# Editing a minibinder against a DUF4919 protein

The target is a DUF4919 domain-containing protein from Pseudomonadota.

Target sequence: MKYIILALLMCCYQSHAKEDISISLANNSAAEQAKKAQIFRLIEQYDLEKWWFTEKIVIDETTRSPFSHPVLTLGASRPDADLSGLSQLLHEQIHWYEDSRKEQVKNTISALKKIYPEVPVGYPEGARSESSTYLHLAVCLMELDALTAVVGQEKARAVIANNGKYFYKWIYKTILKDGDKIRDVLKNNDLYI

Starting binder: SAEEVLKSFYALLNELAAAVPDSDVPDQIHFQAPIILPNDDDTPDPEATRRMMAEIRRLIAES

Here is the predicted structure of the unmutated complex.
Amino acid sequence: MKYIILALLMCCYQSHAKEDISISLANNSAAEQAKKAQIFRLIEQYDLEKWWFTEKIVIDETTRSPFSHPVLTLGASRPDADLSGLSQLLHEQIHWYEDSRKEQVKNTISALKKIYPEVPVGYPEGARSESSTYLHLAVCLMELDALTAVVGQEKARAVIANNGKYFYKWIYKTILKDGDKIRDVLKNNDLYI
Amino acid sequence: SAEEVLKSFYALLNELAAAVPDSDVPDQIHFQAPIILPNDDDTPDPEATRRMMAEIRRLIAES
Repeated sequence: MKYIILALLMCCYQSHAKEDISISLANNSAAEQAKKAQIFRLIEQYDLEKWWFTEKIVIDETTRSPFSHPVLTLGASRPDADLSGLSQLLHEQIHWYEDSRKEQVKNTISALKKIYPEVPVGYPEGARSESSTYLHLAVCLMELDALTAVVGQEKARAVIANNGKYFYKWIYKTILKDGDKIRDVLKNNDLYI
Repeated sequence: SAEEVLKSFYALLNELAAAVPDSDVPDQIHFQAPIILPNDDDTPDPEATRRMMAEIRRLIAES
């Protein structure tokens, strides 16, 4: 009886821990294989289940940038920069989270407009549109907090500050400065992980 | 220079945004920063950026 209970617990544990993870290579290149190895290192090194909203990942060395839909797709650049890779992975997974919460997104954008009546539109300071800039305040705030939970505040803030040198400059700077205020908006509108 | 490549890249992204209405843009254009991963001296990788710019020009031409 004791061994049957233990075997059942281990069977349940293995079933839970063996979530289906599909990482495919678009071109089977050496760079794509190195990037896949990075993603597996991140999955084995960190507990990412809380932020795992889609099971299917494509690595495509020809892609113009990471993107979330229709399939979470990563480029093959810098397979040696694990914290940057983690940030990219979490960012695109968070887009899958918000995609299922369209009403919460709408309410969050409305609330953020009251705090930030004017936001940059266009790259590199903001996003492609006004609503996309507000959306990315939410997504990038959740990215910062996910990184904080996984690697600690110092490393998380350093990664976010580095991202902000090149893209979403105003967005990343604003969440580093006003993070608590933005986080409260997200929580109050049920758009938080 | 890396700075000139980045400036050209931002201009192309803004051209794409202007050419395609927001309601018609698929989620795959939600970029995670940095599109250009930093190198050892914290300078954007110009080769990766140039490749990305060629892809974006292709997408604009097909739209």

Every structure here is modeled, and every binding outcome is a prediction, not a measurement.

## N14Q

In the binder's first helix, Asn14 rests against target Tyr123 and hydrogen bonds to its backbone. Is predicted binding preserved, improved or reduced following N14Q?

Reduced, so the starting design stays. The variant has no reliable pose, but glutamine's extra carbon may push the amide out of hydrogen-bonding position.

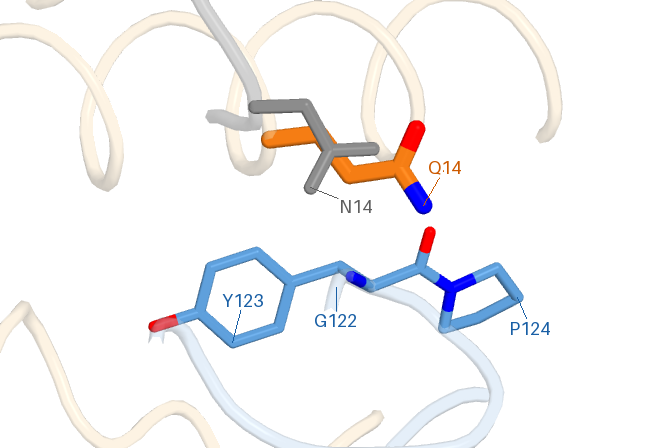
N14Q laid onto the earlier pose, with the old side chain gray, the new one orange, and target Gly122, Tyr123 and Pro124 blue. In every panel, a dashed line is a polar contact in that particular model; a bond that most other predictions lack is treated as absent in the text.

## N14S and F31D

This step shortens Asn14 and puts an acid in the second helix at Phe31, whose backbone hydrogen bonds to target Tyr168. Does the pair raise, lower or preserve modeled binding?

It lowers it and is dropped, again without a trustworthy pose. Serine may fall short of target Tyr123, though either edit could be responsible.

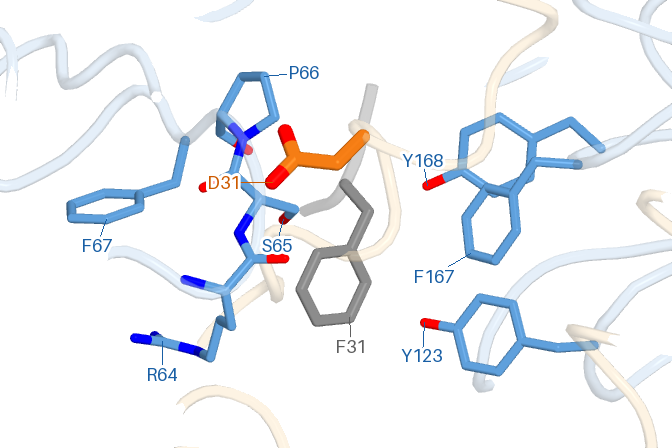
F31D laid onto the earlier pose, near target Pro66, Phe167 and Tyr168.

## F31E

Now Phe31, with its backbone bond to target Tyr168, changes alone. Is F31E enhancing, neutral or detrimental for predicted affinity?

Strongly enhancing, making this the best design so far. Glu31 lies against target His91 and Tyr168 and hydrogen bonds to His95, His136 and Tyr168. These polar partners probably suit a carboxylate well enough to outweigh the nearby negative charge of target Glu92. The binder also shifts, bringing its Pro21 and Ser23 backbones and its Asp24 side chain to target Arg128.

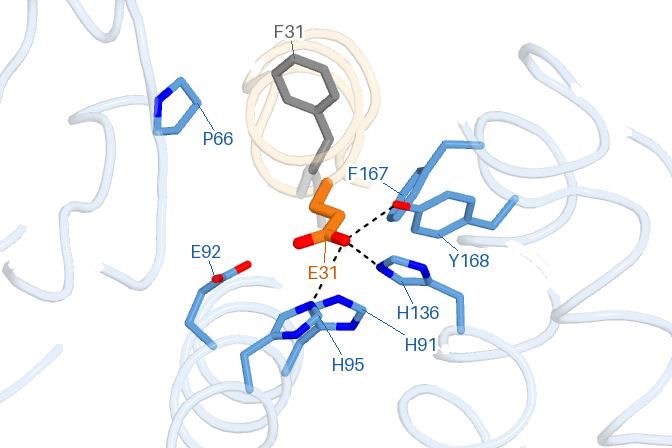
F31E among target His91, Glu92, His95, His136 and Tyr168.

## P21K and E31Q

P21K replaces a loop proline whose backbone bonds to target Arg128, while E31Q removes the charge facing the target histidines. Should we expect a better binder than the best design so far?

No, predicted binding is far worse, and both edits are discarded. No dependable pose emerges. Losing the charge could explain that, but so could loosening the loop.

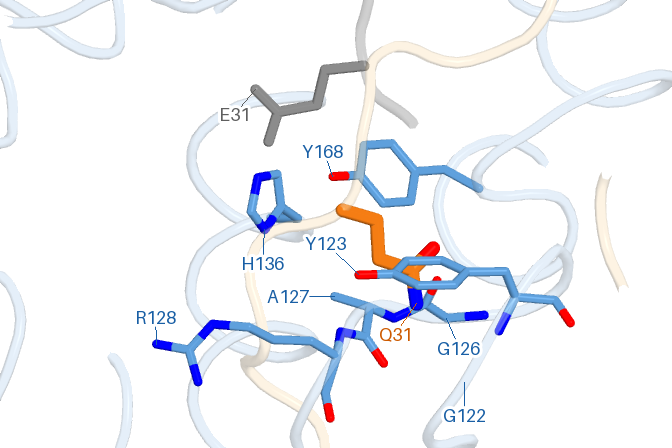
E31Q laid onto the earlier pose, with target Tyr123, Arg128, His136 and Tyr168.

## H30F and Q32V

In the second helix, binder His30 touches target Tyr123, Pro124, Phe167 and Tyr168. Binder Gln32 meets target Pro66 and hydrogen bonds to Glu92 and the Thr73 backbone. Is modeled binding worse after H30F and Q32V?

No, it is about the same, and neither is kept. Phe30 retains the histidine's neighbors, suggesting that either ring fits. Val32 only grazes target Thr73 and Gly75, so the glutamine's bonds may be dispensable, or offset by new packing elsewhere.

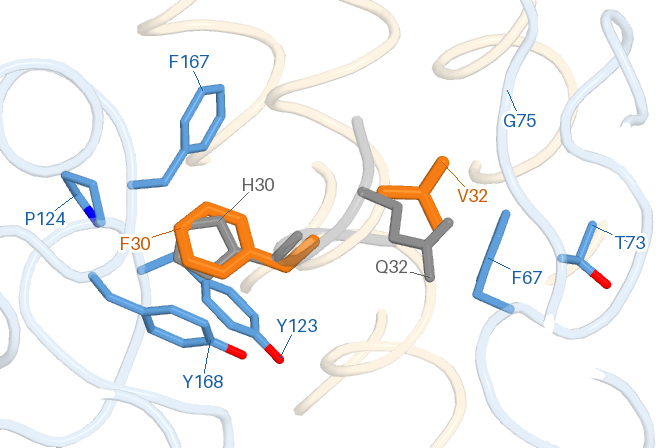
H30F and Q32V with target Thr73, Gly75, Tyr123 and Phe167.

## Q32L

Leucine cannot make Gln32's side-chain bonds to target Thr73 and Glu92. Does Q32L leave predicted binding preserved, improved or reduced?

Improved, and the edit is carried forward. Leu32 settles against target Ser65 and Pro66, where a nonpolar side chain plausibly suits the proline ring. Binder Ile29 also reaches target Arg64, although binder Glu31 loses its bond to target His95.

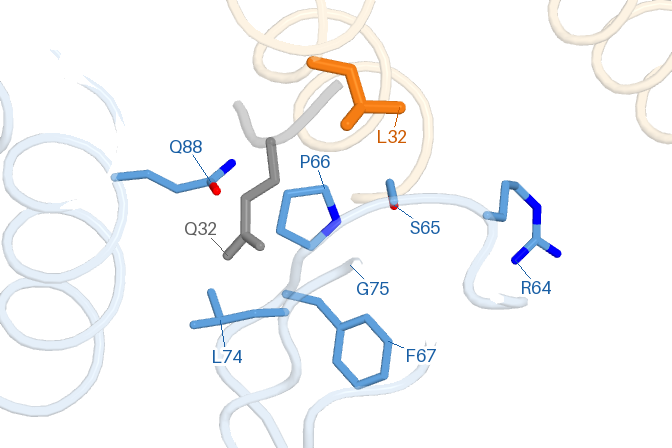
Q32L beside target Ser65, Pro66 and Phe67.

## N39Y

Consider N39Y, at a binder loop residue that just brushes target Arg78. Does it raise, lower or preserve computed binding?

It preserves it, and Asn39 stays. The tyrosine does lie against target Arg78, but covering a flexible, charged side chain may be worth little.

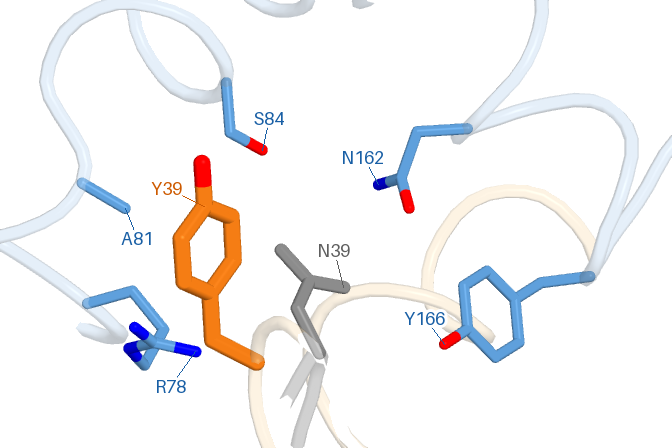
N39Y near target Arg78, Asn162 and Tyr166.

## P34M and I35Y

In the binder's second helix, Pro34 contacts target Phe167, and Ile35 contacts target Ser77 and Gln88. Are P34M and I35Y together enhancing, neutral or detrimental for modeled affinity?

Enhancing, and both join the best design so far. Met34 reaches target Asn163, Phe167 and Tyr172. Tyr35 lies along target Ser87, Gln88 and His91 and hydrogen bonds to Glu143. The larger side chains probably fill the site better, and removing proline may help the helix. The pose also moves, and neither edit can be credited alone.

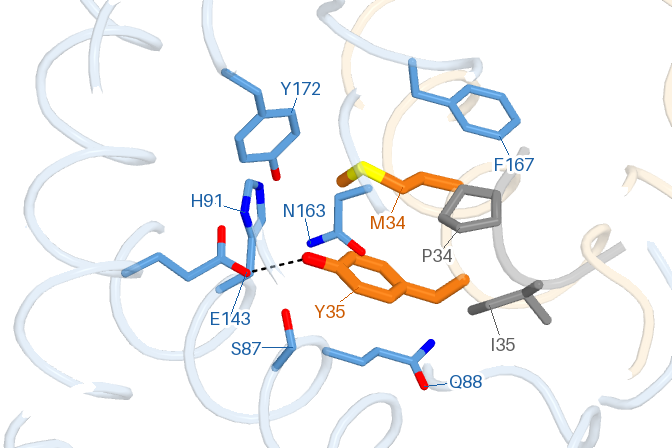
P34M and I35Y among target Gln88, His91, Glu143, Phe167 and Tyr172.

## L32Q

Binder Leu32 now touches target Pro66 and Leu74, and L32Q restores the original residue. Would you agree that this makes a better predicted binder?

The prediction is about equal, so Leu32 remains. Gln32 still touches target Pro66 and regains the bond to the Thr73 backbone. Leucine's earlier advantage apparently depends on the surrounding residues and pose.

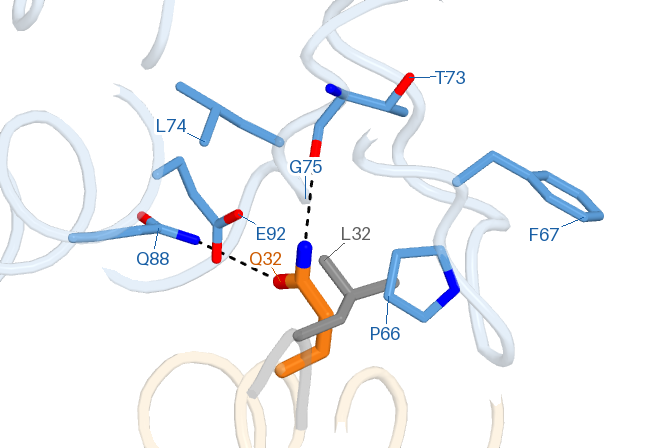
L32Q near target Pro66, Thr73 and Leu74.

## H30F and Y35V

Binder His30 sits against target Tyr123, Phe167 and Tyr168, while binder Tyr35 extends along target Ser87, Gln88 and His91 to Glu143. Is the design expected to bind worse after H30F and Y35V?

No, about the same, and the pair is set aside. Phe30 adds target Pro124, while Val35 keeps only target Gln88. Either the tyrosine is not essential, or gains elsewhere compensate, including a bond from binder Glu31 to target His91.

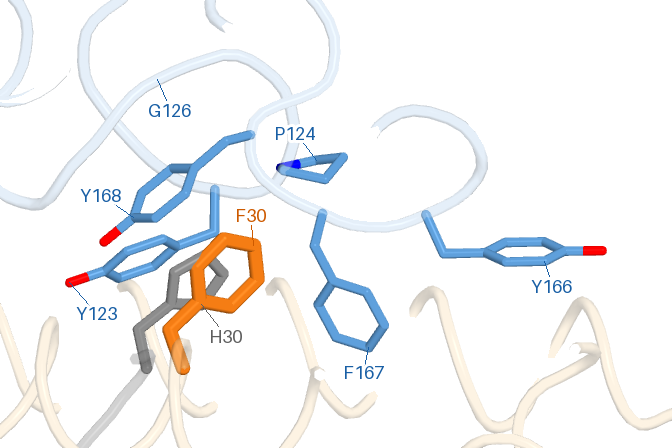
H30F among target Tyr123, Pro124, Phe167 and Tyr168.

## E31Y and M34G

Binder Glu31 hydrogen bonds to target His95, His136 and Tyr168, and binder Met34 nestles against target Asn163, Phe167 and Tyr172. Is computed binding preserved, improved or reduced following E31Y and M34G?

Greatly reduced, so neither survives. In an altered pose, Tyr31 touches target Pro66, His91 and Phe167 without the glutamate's hydrogen bonds, and Gly34 hardly reaches the target. Lost polar bonds, lost packing and a floppier helix could all contribute.

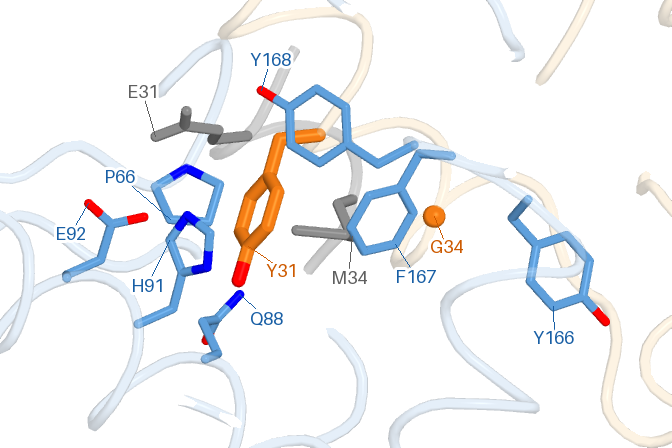
E31Y and M34G with target Pro66, His91, Tyr166 and Phe167.

## L13I and Q28G

Leu13, in the binder's first helix, leans on target Tyr123, and Gln28, in the second, leans on target Phe67. Do L13I and Q28G raise, lower or preserve predicted binding?

They lower it sharply and are dropped. Ile13 still meets target Tyr123, but Gly28 loses target Phe67. The binder moves, breaking its Asp24 salt bridge to target Arg128. Glycine's missing side chain and flexibility are plausible causes, though the branched isoleucine may also matter.

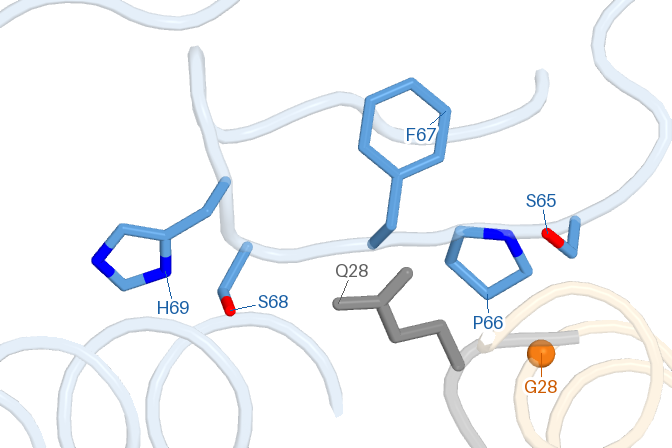
Q28G beside target Ser65, Pro66 and Phe67.

## Y10F

Tyr10, in the binder's first helix, contacts target Tyr123 and Pro124 and hydrogen bonds to the Tyr166 backbone. Is removing its hydroxyl with Y10F enhancing, neutral or detrimental for predicted affinity?

Neutral, so the best design so far is unchanged. Phe10 keeps the ring's contacts and adds target Phe167, which may balance the lost bond.

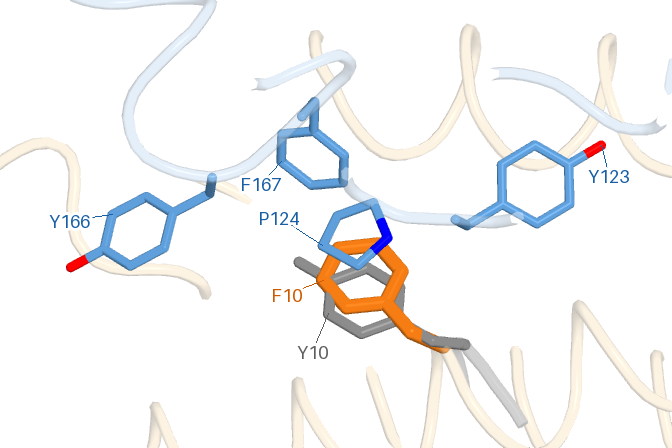
Y10F with target Tyr123, Pro124, Tyr166 and Phe167.

## S23V

Ser23, in the binder's first loop, hydrogen bonds to target Arg128 through its backbone. Is it fair to expect S23V to bind better?

No, modeled binding is far worse, and Ser23 stays. There is no credible pose to inspect. Valine's branching may disfavor the loop shape that presents this backbone to the arginine.

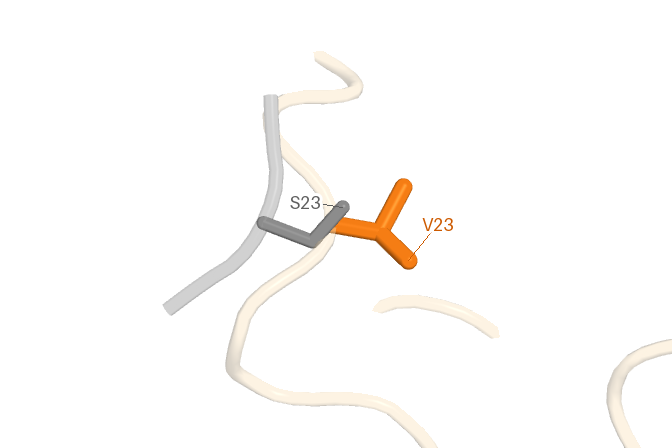
S23V laid onto the earlier pose, with no target residue close enough to draw.

## Y10F and I36S

Y10F again removes the bond to target Tyr166. I36S shrinks a second-helix residue that touches target Gly75 and bonds through its backbone to target Ser77. Is predicted binding worse?

No, it is better, and both are kept. Phe10 again meets target Tyr123, Pro124 and Phe167, while Ser36 only skims target Ser77 and Arg78. Since Y10F alone is neutral, I36S makes the difference, at least alongside Phe10. Serine's own contacts do not explain why, though binder Glu31 regains a hydrogen bond to target His91.

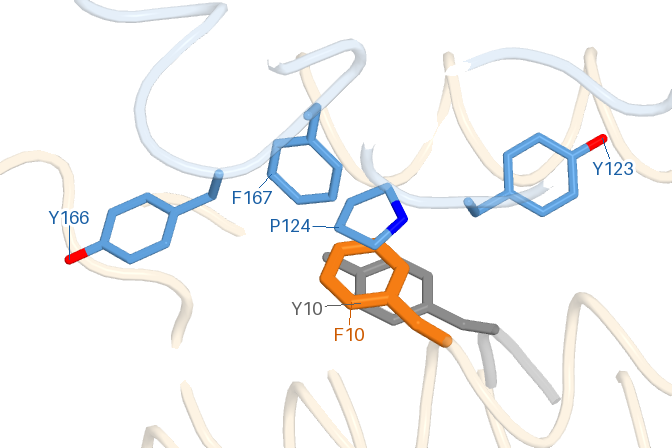
Y10F amid target Tyr123, Pro124, Tyr166 and Phe167.

## F10E and L32Q

Binder Phe10 contacts target Tyr123, Pro124 and Phe167, and binder Leu32 contacts target Pro66. Is modeled binding preserved, improved or reduced when F10E and L32Q make both polar?

Preserved, and neither is adopted. Glu10 retains only target Pro124, while Gln32 meets target Ser65 and Pro66. The ring at position 10 may matter less than its contacts suggest.

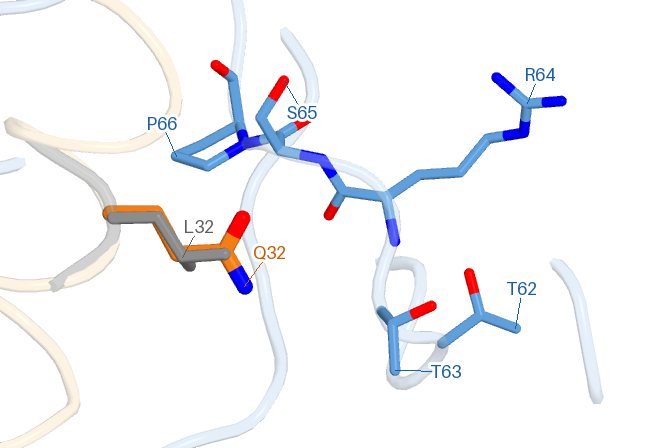
L32Q near target Arg64, Ser65 and Pro66.

## What this target wants from a binder

The best design overall carries Y10F, F31E, Q32L, P34M, I35Y and I36S. It has a confidently modeled interface and is predicted to bind far better than the start.

Final binder: SAEEVLKSFFALLNELAAAVPDSDVPDQIHELAMYSLPNDDDTPDPEATRRMMAEIRRLIAES

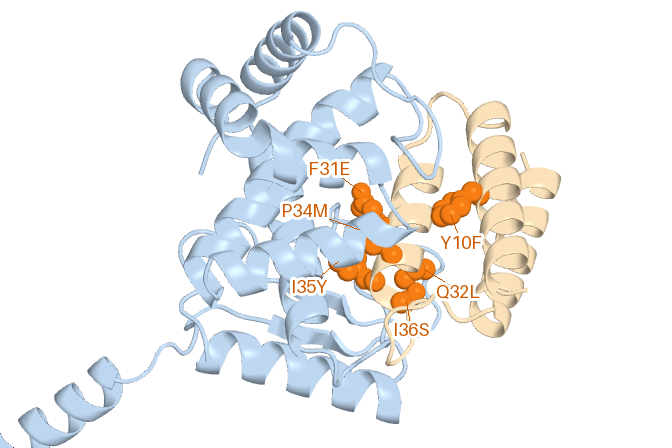
The final complex, with the target pale blue, the binder pale orange and the changed side chains as orange spheres.

The predictions most clearly favor glutamate at binder position 31, bonding to target His91, His136 and Tyr168. Around it they favor histidine or phenylalanine at 30, methionine at 34 paired with tyrosine at 35, and serine over isoleucine at 36. Valine at 35 is tolerated alongside Phe30. Leucine at 32 matches or beats glutamine, while positions 10 and 39 look forgiving.

A second anchor surrounds target Tyr123 and Arg128, held by binder Asn14, the Pro21 and Ser23 backbones, and the acidic Asp24 and Asp27. The predictions favor leaving this region intact, since N14Q and S23V each hurt alone. They also argue against the pairs that replace Glu31 or put glycine in the second helix, although the individual costs of those edits remain unresolved.